Single-residue changes in a nanobody directed at nucleoside 2-deoxyribosyltransferase

The target was nucleoside 2-deoxyribosyltransferase from Coccomyxa viridis, with the sequence: MQPHIYLAGPTCFLGNARELYDDLKARCLTLGMVALSPCDSCVTDDGSAADAQSIRSRNLDMIKQCDAVLADLRPFRGPSADCGTVYECGYASALNKPVIAYYVWQDITYRDKVLAGISQDGAAIENFGLFDNVMLAAGLDSTHETPEDAVQALATRFNTISVPQHE

The starting binder, a nanobody numbered sequentially rather than by an antibody scheme, was: QVQLVESGGGLVQAGGSLRLSCVVSGSISSNYVVGWYRQAPGKQRELVAAIDSDGNANYVDSVKGRFTISKDNAKKTVYLQMNSLKPEDTADYFCNLRQYGEYYSSVWGQGTQVTVSS

Modelled complex:
Amino acid sequence: MQPHIYLAGPTCFLGNARELYDDLKARCLTLGMVALSPCDSCVTDDGSAADAQSIRSRNLDMIKQCDAVLADLRPFRGPSADCGTVYECGYASALNKPVIAYYVWQDITYRDKVLAGISQDGAAIENFGLFDNVMLAAGLDSTHETPEDAVQALATRFNTISVPQHE
Amino acid sequence: QVQLVESGGGLVQAGGSLRLSCVVSGSISSNYVVGWYRQAPGKQRELVAAIDSDGNANYVDSVKGRFTISKDNAKKTVYLQMNSLKPEDTADYFCNLRQYGEYYSSVWGQGTQVTVSS
């Protein structure tokens, strides 16, 4: 049975969302995994959008049906990953499902990103050397700079490919 | 300047077979993925089969065992052999070439209509 992968991220808010999802789905499929995107169930036969509660319930049900989450954790509207994505990562972790992230750069810490802003709010800034808030960053199964490497890591974890050797 | 031209669609009775072709014109990098997608009226486009430059081919559950994707590097052509066709397979079928060379590119074909009558 092919592993099912939930695609988490701010991707659905981007103007090129369908193209990005199509790419990730094709990459996963060539490596023996079926990827599901949140946008797959956002449009009805009449084209109307679902309400917020319905969208939330559907996305959580999709995560329950998937074997893992592939998460885009780039900074989105601030120094942290998209909050909806972080919520989905936490939900998957509670279900003991792997969460593998991409667009994470190891040399850039959360503190670095917060301090790059010019305004100060008076609150302490955590300094664990992690790329984002401890509740997110410390719970991930792995992080990668590119979606290609993250998809490869998932395929290796699910044993759907041979580990590349001398090729 | 890469272009894709699909062909091979048509009307077929349930249980029948069709072979779709996707001919690539222009340069192809050594690192690519070709996907066959379909879109029924009023539905979102869905991926059904994919093959990469190394020849790794896979299928979504709804077509596995009935569809076969293959490639002929010399002819720069990707095929989708569709057997045991069902009315639910009725859709416009599109091929997509994604290349991951020095820079990323994504190109779609014009589509070819497949109609499966009961």

Nothing was measured in the laboratory, and every structure and outcome described here was a computational prediction.

The first candidate changed the binder's tyrosine 104 to valine in CDR3, where the tyrosine only grazed target Glu19 and Asp23. Predicted affinity for the target was reduced. The variant could not be placed reliably on the target, and the tyrosine's faint contacts did not explain the loss.

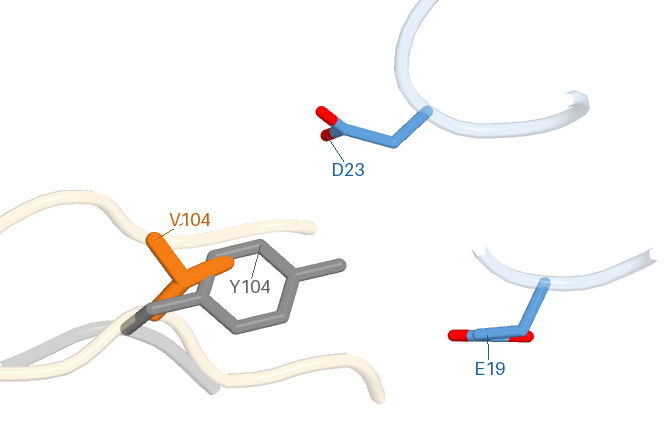
Binder tyrosine 104 (gray) changed to valine (orange), with target Glu19 and Asp23 in blue. Each close-up shows one of several predicted models, with close polar atoms joined by dashes; the description keeps to bonds found in a majority of the models.

The next candidate changed tyrosine 100 to aspartate, also in CDR3. This tyrosine lay against target Asp23 and Arg27 and hydrogen-bonded to the former. Judged against the current lead, still the starting design, the change diminished predicted binding. No dependable binding mode emerged, possibly because target Asp23 and Glu148 repelled the new carboxylate.

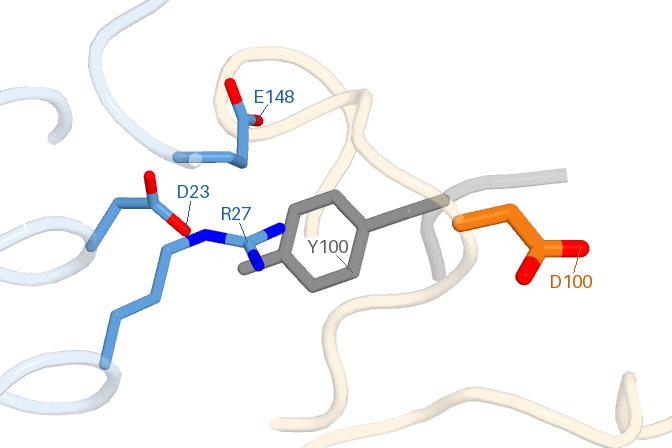
Binder tyrosine 100 changed to aspartate, with target Asp23, Arg27 and Glu148.

Changing tyrosine 100 to glycine removed altogether the side chain that met target Asp23 and Arg27. Bearing this substitution, the binder was predicted to bind about as strongly as before, and the change was not kept. Glycine made no persistent contact and some contacts elsewhere lapsed, but binder Tyr103 settled against target Pro147 and Glu148, which may have compensated.

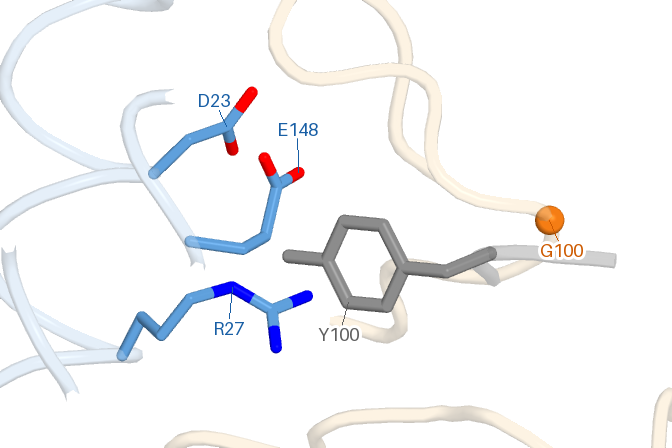
Binder tyrosine 100 changed to glycine, with target Asp23, Arg27 and Glu148.

In CDR2, asparagine 58 was changed to glutamine. The asparagine rested on target Leu29 and hydrogen-bonded to the backbone of Leu29 and Thr30. Modelled affinity fell after this change. The binder's placement became uncertain, suggesting that one extra methylene carried the amide out of a close fit with the target helix.

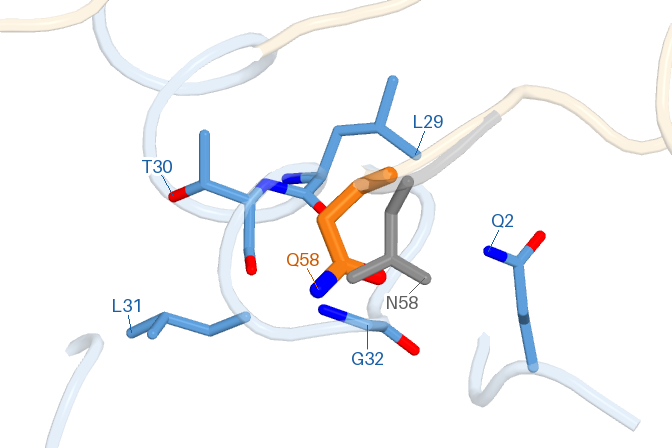
Binder asparagine 58 changed to glutamine, overlaid on the earlier pose, with target Gln2 and Leu29 to Gly32.

Another candidate changed arginine 98 to lysine in CDR3. The arginine contacted target Asp22 and formed a salt bridge with Asp23. Relative to the current lead, lysine conferred weaker predicted binding. It gave no convincing complex, so a positive charge alone apparently could not reproduce the arginine's fit.

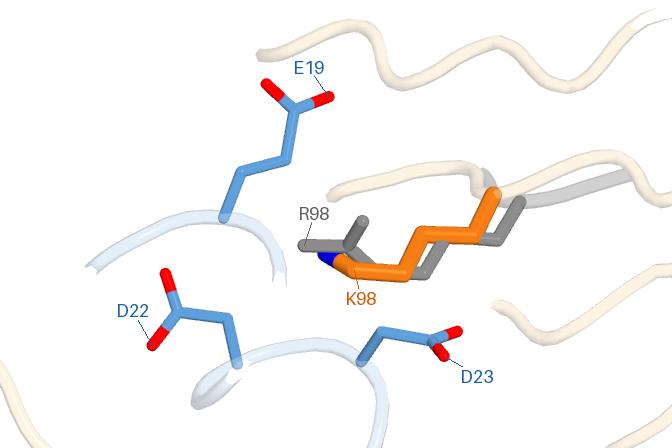
Binder arginine 98 changed to lysine, with target Glu19, Asp22 and Asp23.

Aspartate 52, a CDR2 residue lying against target Thr30, was then changed to valine. With this substitution, the binder was expected to bind less strongly. Its position on the target was poorly defined, perhaps because this site suited a polar group that valine could not supply.

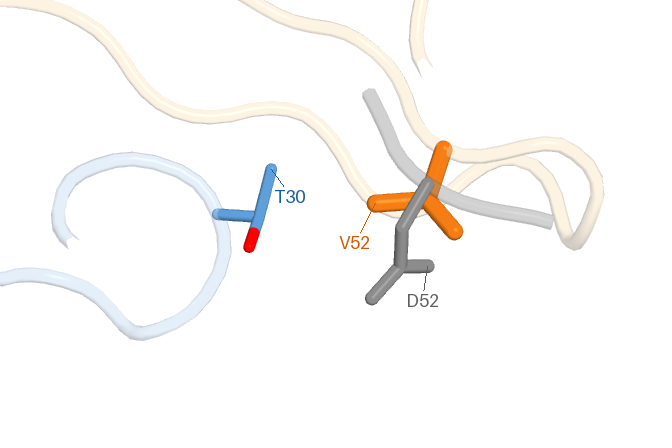
Binder aspartate 52 changed to valine, with target Thr30.

The following candidate changed tyrosine 100 to serine, again removing the ring that contacted target Asp23 and Arg27. Predicted affinity improved, and this design became the current lead. Serine only brushed target Arg27 and Glu148, but binder Asn56 reached target Leu31 and binder Tyr104 reached target Leu20. Some contacts disappeared, including the hydrogen bond from binder Asn58 to target Leu29. A small, neutral, polar residue may have let the binder settle more favorably.

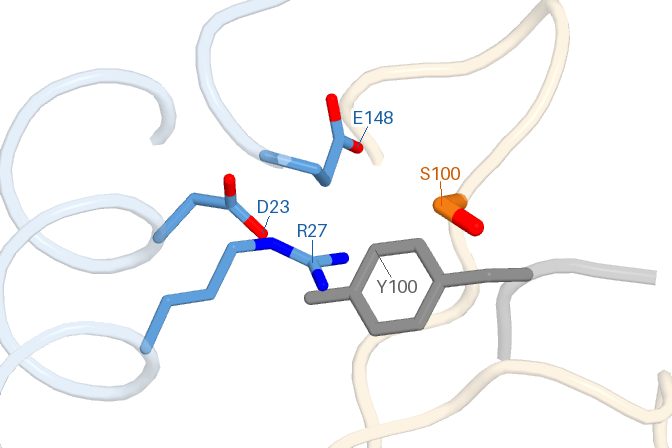
Binder tyrosine 100 changed to serine, with target Asp23, Arg27 and Glu148.

On this background, asparagine 58 was changed to aspartate. The asparagine now sat against target Leu29, Thr30 and Gly32. Compared with the current lead, the change greatly diminished predicted binding. No reliable arrangement was found. Since the two side chains are nearly the same shape, the likely cause was that a negative charge had replaced a hydrogen-bond donor beside the backbone carbonyls at the helix end.

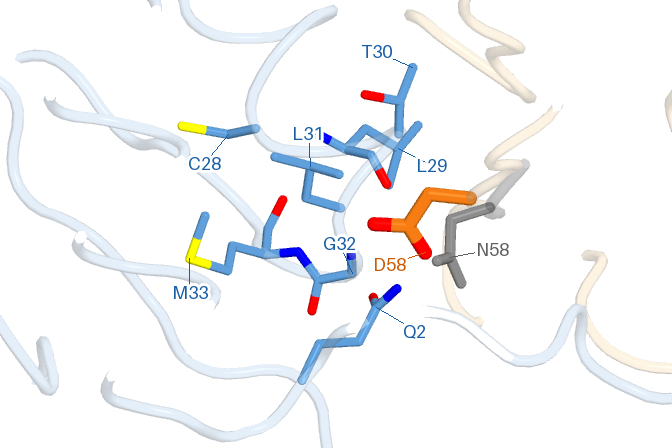
Binder asparagine 58 changed to aspartate, overlaid on the earlier pose, with target Gln2 and Cys28 to Met33.

Changing asparagine 58 to isoleucine put a hydrocarbon in place of the amide that touched target Leu29, Thr30 and Gly32. Carrying isoleucine, the binder was predicted to bind far less strongly. The complex was again ill defined. Together with the glutamine and aspartate results, this suggested that the site needed both the short reach and the neutral amide of asparagine.

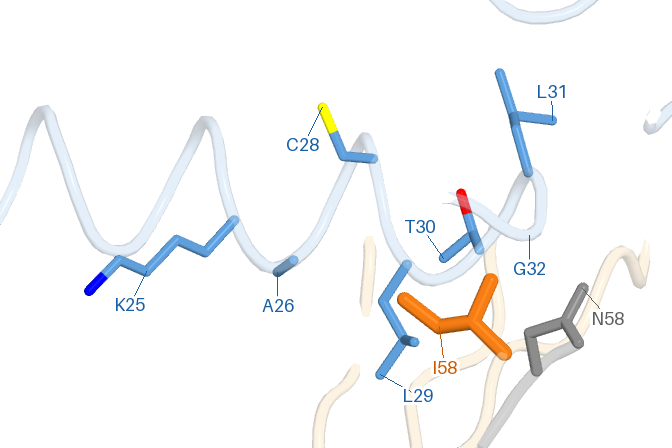
Binder asparagine 58 changed to isoleucine, overlaid on the earlier pose, with target residues including Leu29, Thr30 and Gly32.

The neighboring CDR2 residue, tyrosine 59, was changed to isoleucine. Its contact with the target was a hydrogen bond from its own backbone to Gln2. Computed affinity rose, and Ile59 joined Ser100 in the current lead. The backbone bond persisted, and binder Asn58 regained its hydrogen bond to the backbone of target Leu29, while binder Val33 lost contact with target Thr30. The benefit was probably indirect, arising from how the CDR2 strand was seated.

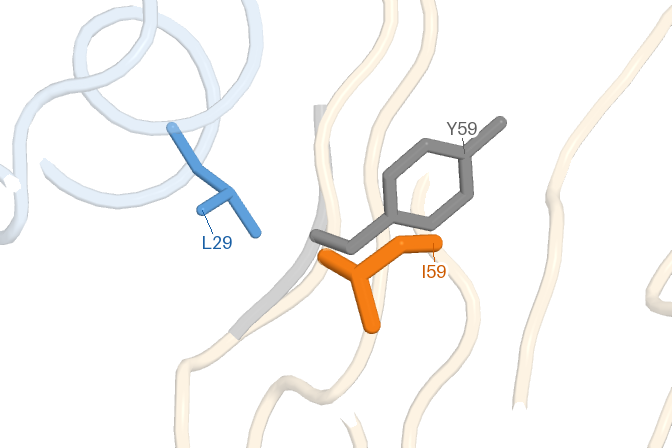
Binder tyrosine 59 changed to isoleucine, with target Leu29.

Next, arginine 98 was changed to serine. By this stage the arginine lay against target Asp22 and Asp23 without its original salt bridge. Judged against the current lead, serine improved predicted binding and was carried forward with Ile59 and Ser100. It still touched target Asp23, while binder Gln44 gained a hydrogen bond to the backbone of target Asp40 and binder Asp61 bonded with target Gln2. Some CDR2 contacts with target Leu29 and Thr30 were lost. A short side chain may have allowed the framework to approach in a way that arginine and lysine did not, although lysine was tested on an earlier background.

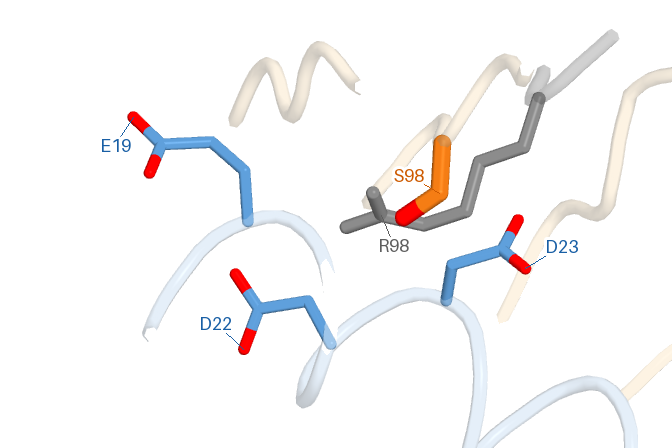
Binder arginine 98 changed to serine, with target Glu19, Asp22 and Asp23.

A further candidate changed aspartate 52 to threonine, at a point when the aspartate only skimmed target Thr30. Predicted affinity was essentially unchanged, and aspartate was retained. Threonine made fuller contact with Thr30 to no evident benefit. Its hydroxyl might explain why it was tolerated when the similarly shaped valine was not, though the backgrounds differed.

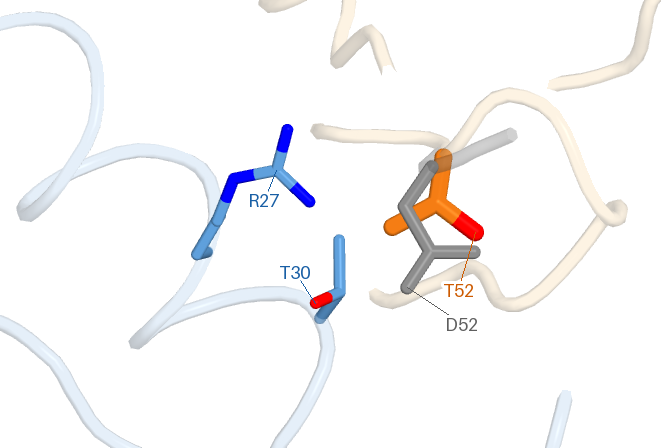
Binder aspartate 52 changed to threonine, with target Arg27 and Thr30.

Isoleucine 59, bonded through its backbone to target Gln2, was then changed to arginine. Against the current lead, this made little difference to modelled binding, and isoleucine stayed. The backbone bond survived, as expected of a contact that does not use the side chain. Binder Asn56 gained contact with target Thr30, whereas binder Gln44 and Ser106 lost their hydrogen bonds to target Asp40 and Asp22, respectively.

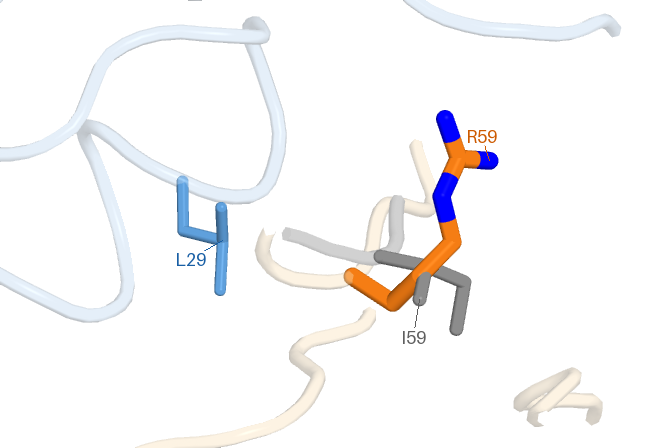
Binder isoleucine 59 changed to arginine, with target Leu29.

In CDR3, tyrosine 103 was changed to valine. The tyrosine made only glancing contact with target Asn16. Bearing valine, the binder was predicted to bind with similar strength, and the change was not adopted. The contact remained marginal, suggesting that the ring contributed little in this design.

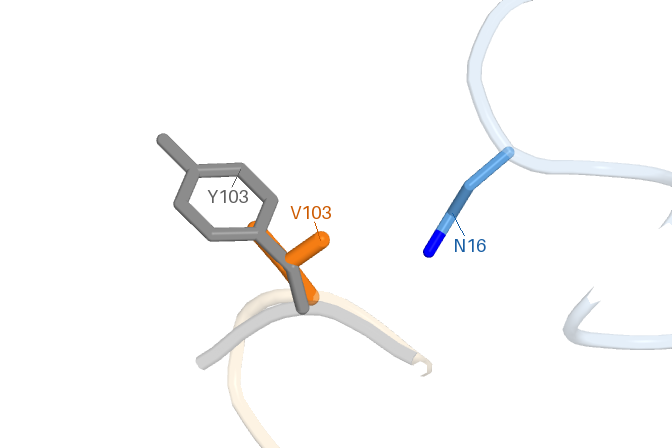
Binder tyrosine 103 changed to valine, with target Asn16.

Another candidate changed alanine 57 to histidine in CDR2, where the alanine scarcely reached target Thr30. Expected affinity stayed about the same, so alanine remained. Histidine extended to target Gln165, near the end of the chain, but this contact was perhaps too peripheral to matter.

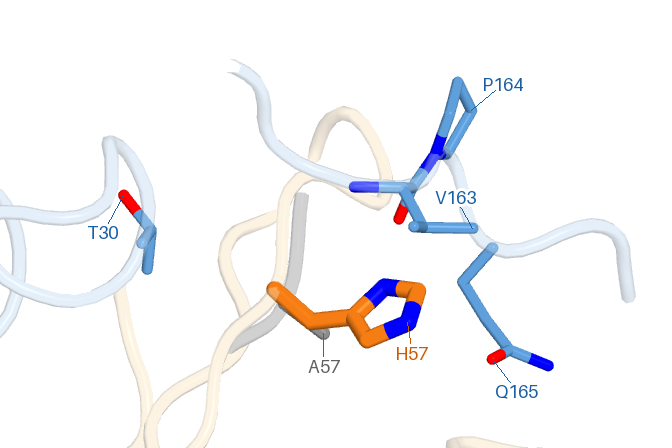
Binder alanine 57 changed to histidine, with target Thr30, Val163, Pro164 and Gln165.

Serine 100, by now in faint contact with target Glu148 alone, was changed to glycine. Relative to the current lead, this conferred no appreciable change in predicted binding, and serine was kept. Glycine grazed target Asp23, Arg27 and Glu148, while binder Gln44 lost its bond to target Asp40 and binder Ser106 its contact with target Glu19. The serine hydroxyl therefore seemed dispensable on this background.

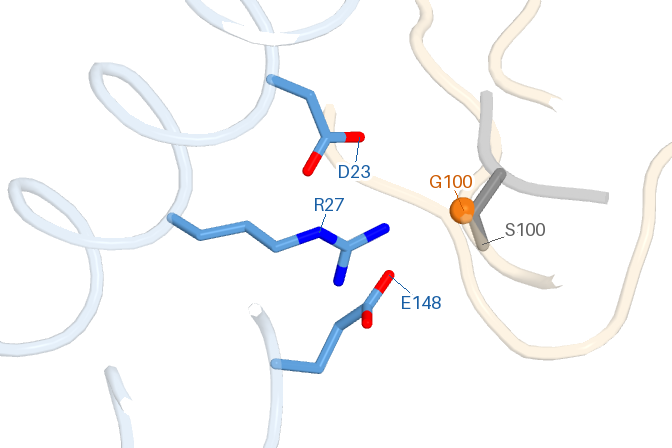
Binder serine 100 changed to glycine, with target Asp23, Arg27 and Glu148.

Alanine 50, whose methyl group in CDR2 sat against target Ala26 and Leu29, was changed to tyrosine. With this substitution, the binder was predicted to bind much less strongly. It could no longer be positioned with confidence, most likely because the close approach to the helix left no room for an aromatic ring.

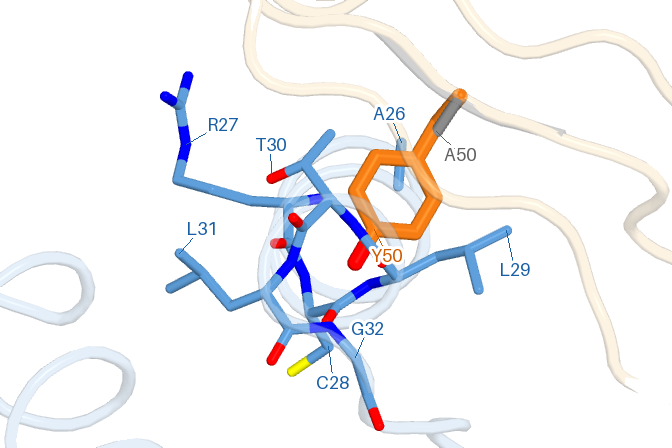
Binder alanine 50 changed to tyrosine, overlaid on the earlier pose, with target Ala26 to Gly32.

The best design overall combined tyrosine 59 to isoleucine, arginine 98 to serine and tyrosine 100 to serine. Its predicted binding was far better than that of the starting design, although the interface was modelled with only moderate confidence. Its sequence was: QVQLVESGGGLVQAGGSLRLSCVVSGSISSNYVVGWYRQAPGKQRELVAAIDSDGNANIVDSVKGRFTISKDNAKKTVYLQMNSLKPEDTADYFCNLSQSGEYYSSVWGQGTQVTVSS

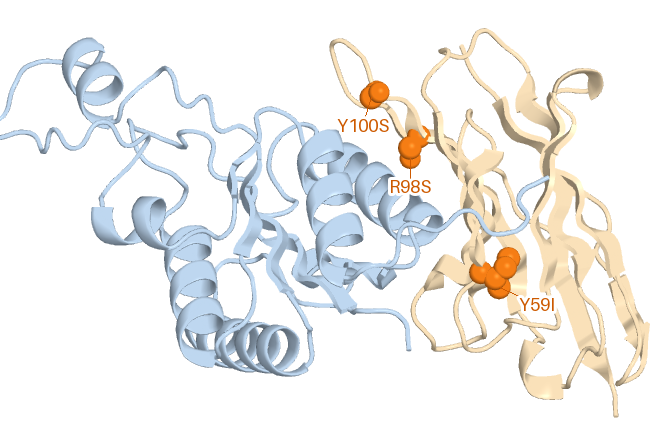
The whole final complex, with the target in pale blue, the binder in pale orange and the side chains that differ from the start as orange spheres.

Taken together, the predictions favored a binder lying close along the target helix from Glu19 to Leu31. Binder Val33, Leu47, Ala50 and Val60 covered the nonpolar patch around target Ala26 and Leu29, and position 50 appeared to need a small side chain. At the end of the helix, binder position 58 favored asparagine over every alternative tried. Along the acidic stretch, binder Tyr104 lay against target Glu19, Leu20 and Asp23 and hydrogen-bonded to Asn16 and Glu148, while binder Ser106 bonded to target Asp22. Further hydrogen bonds joined binder Asn31 to target Arg27, binder Gln44 to target Asp40, and the binder backbone at positions 59 and 61 to target Gln2.

The predictions also favored small, uncharged residues at binder positions 98 and 100, even though larger ones had made more obvious contacts. Position 59 did well with isoleucine or arginine, position 52 accepted a short polar residue, and positions 57 and 103 tolerated the changes tested. By the same predictions, the things to avoid in the binder were a bulky ring at 50, replacement of Asn58, valine at 52 or 104, lysine at 98 and a negative charge at 100.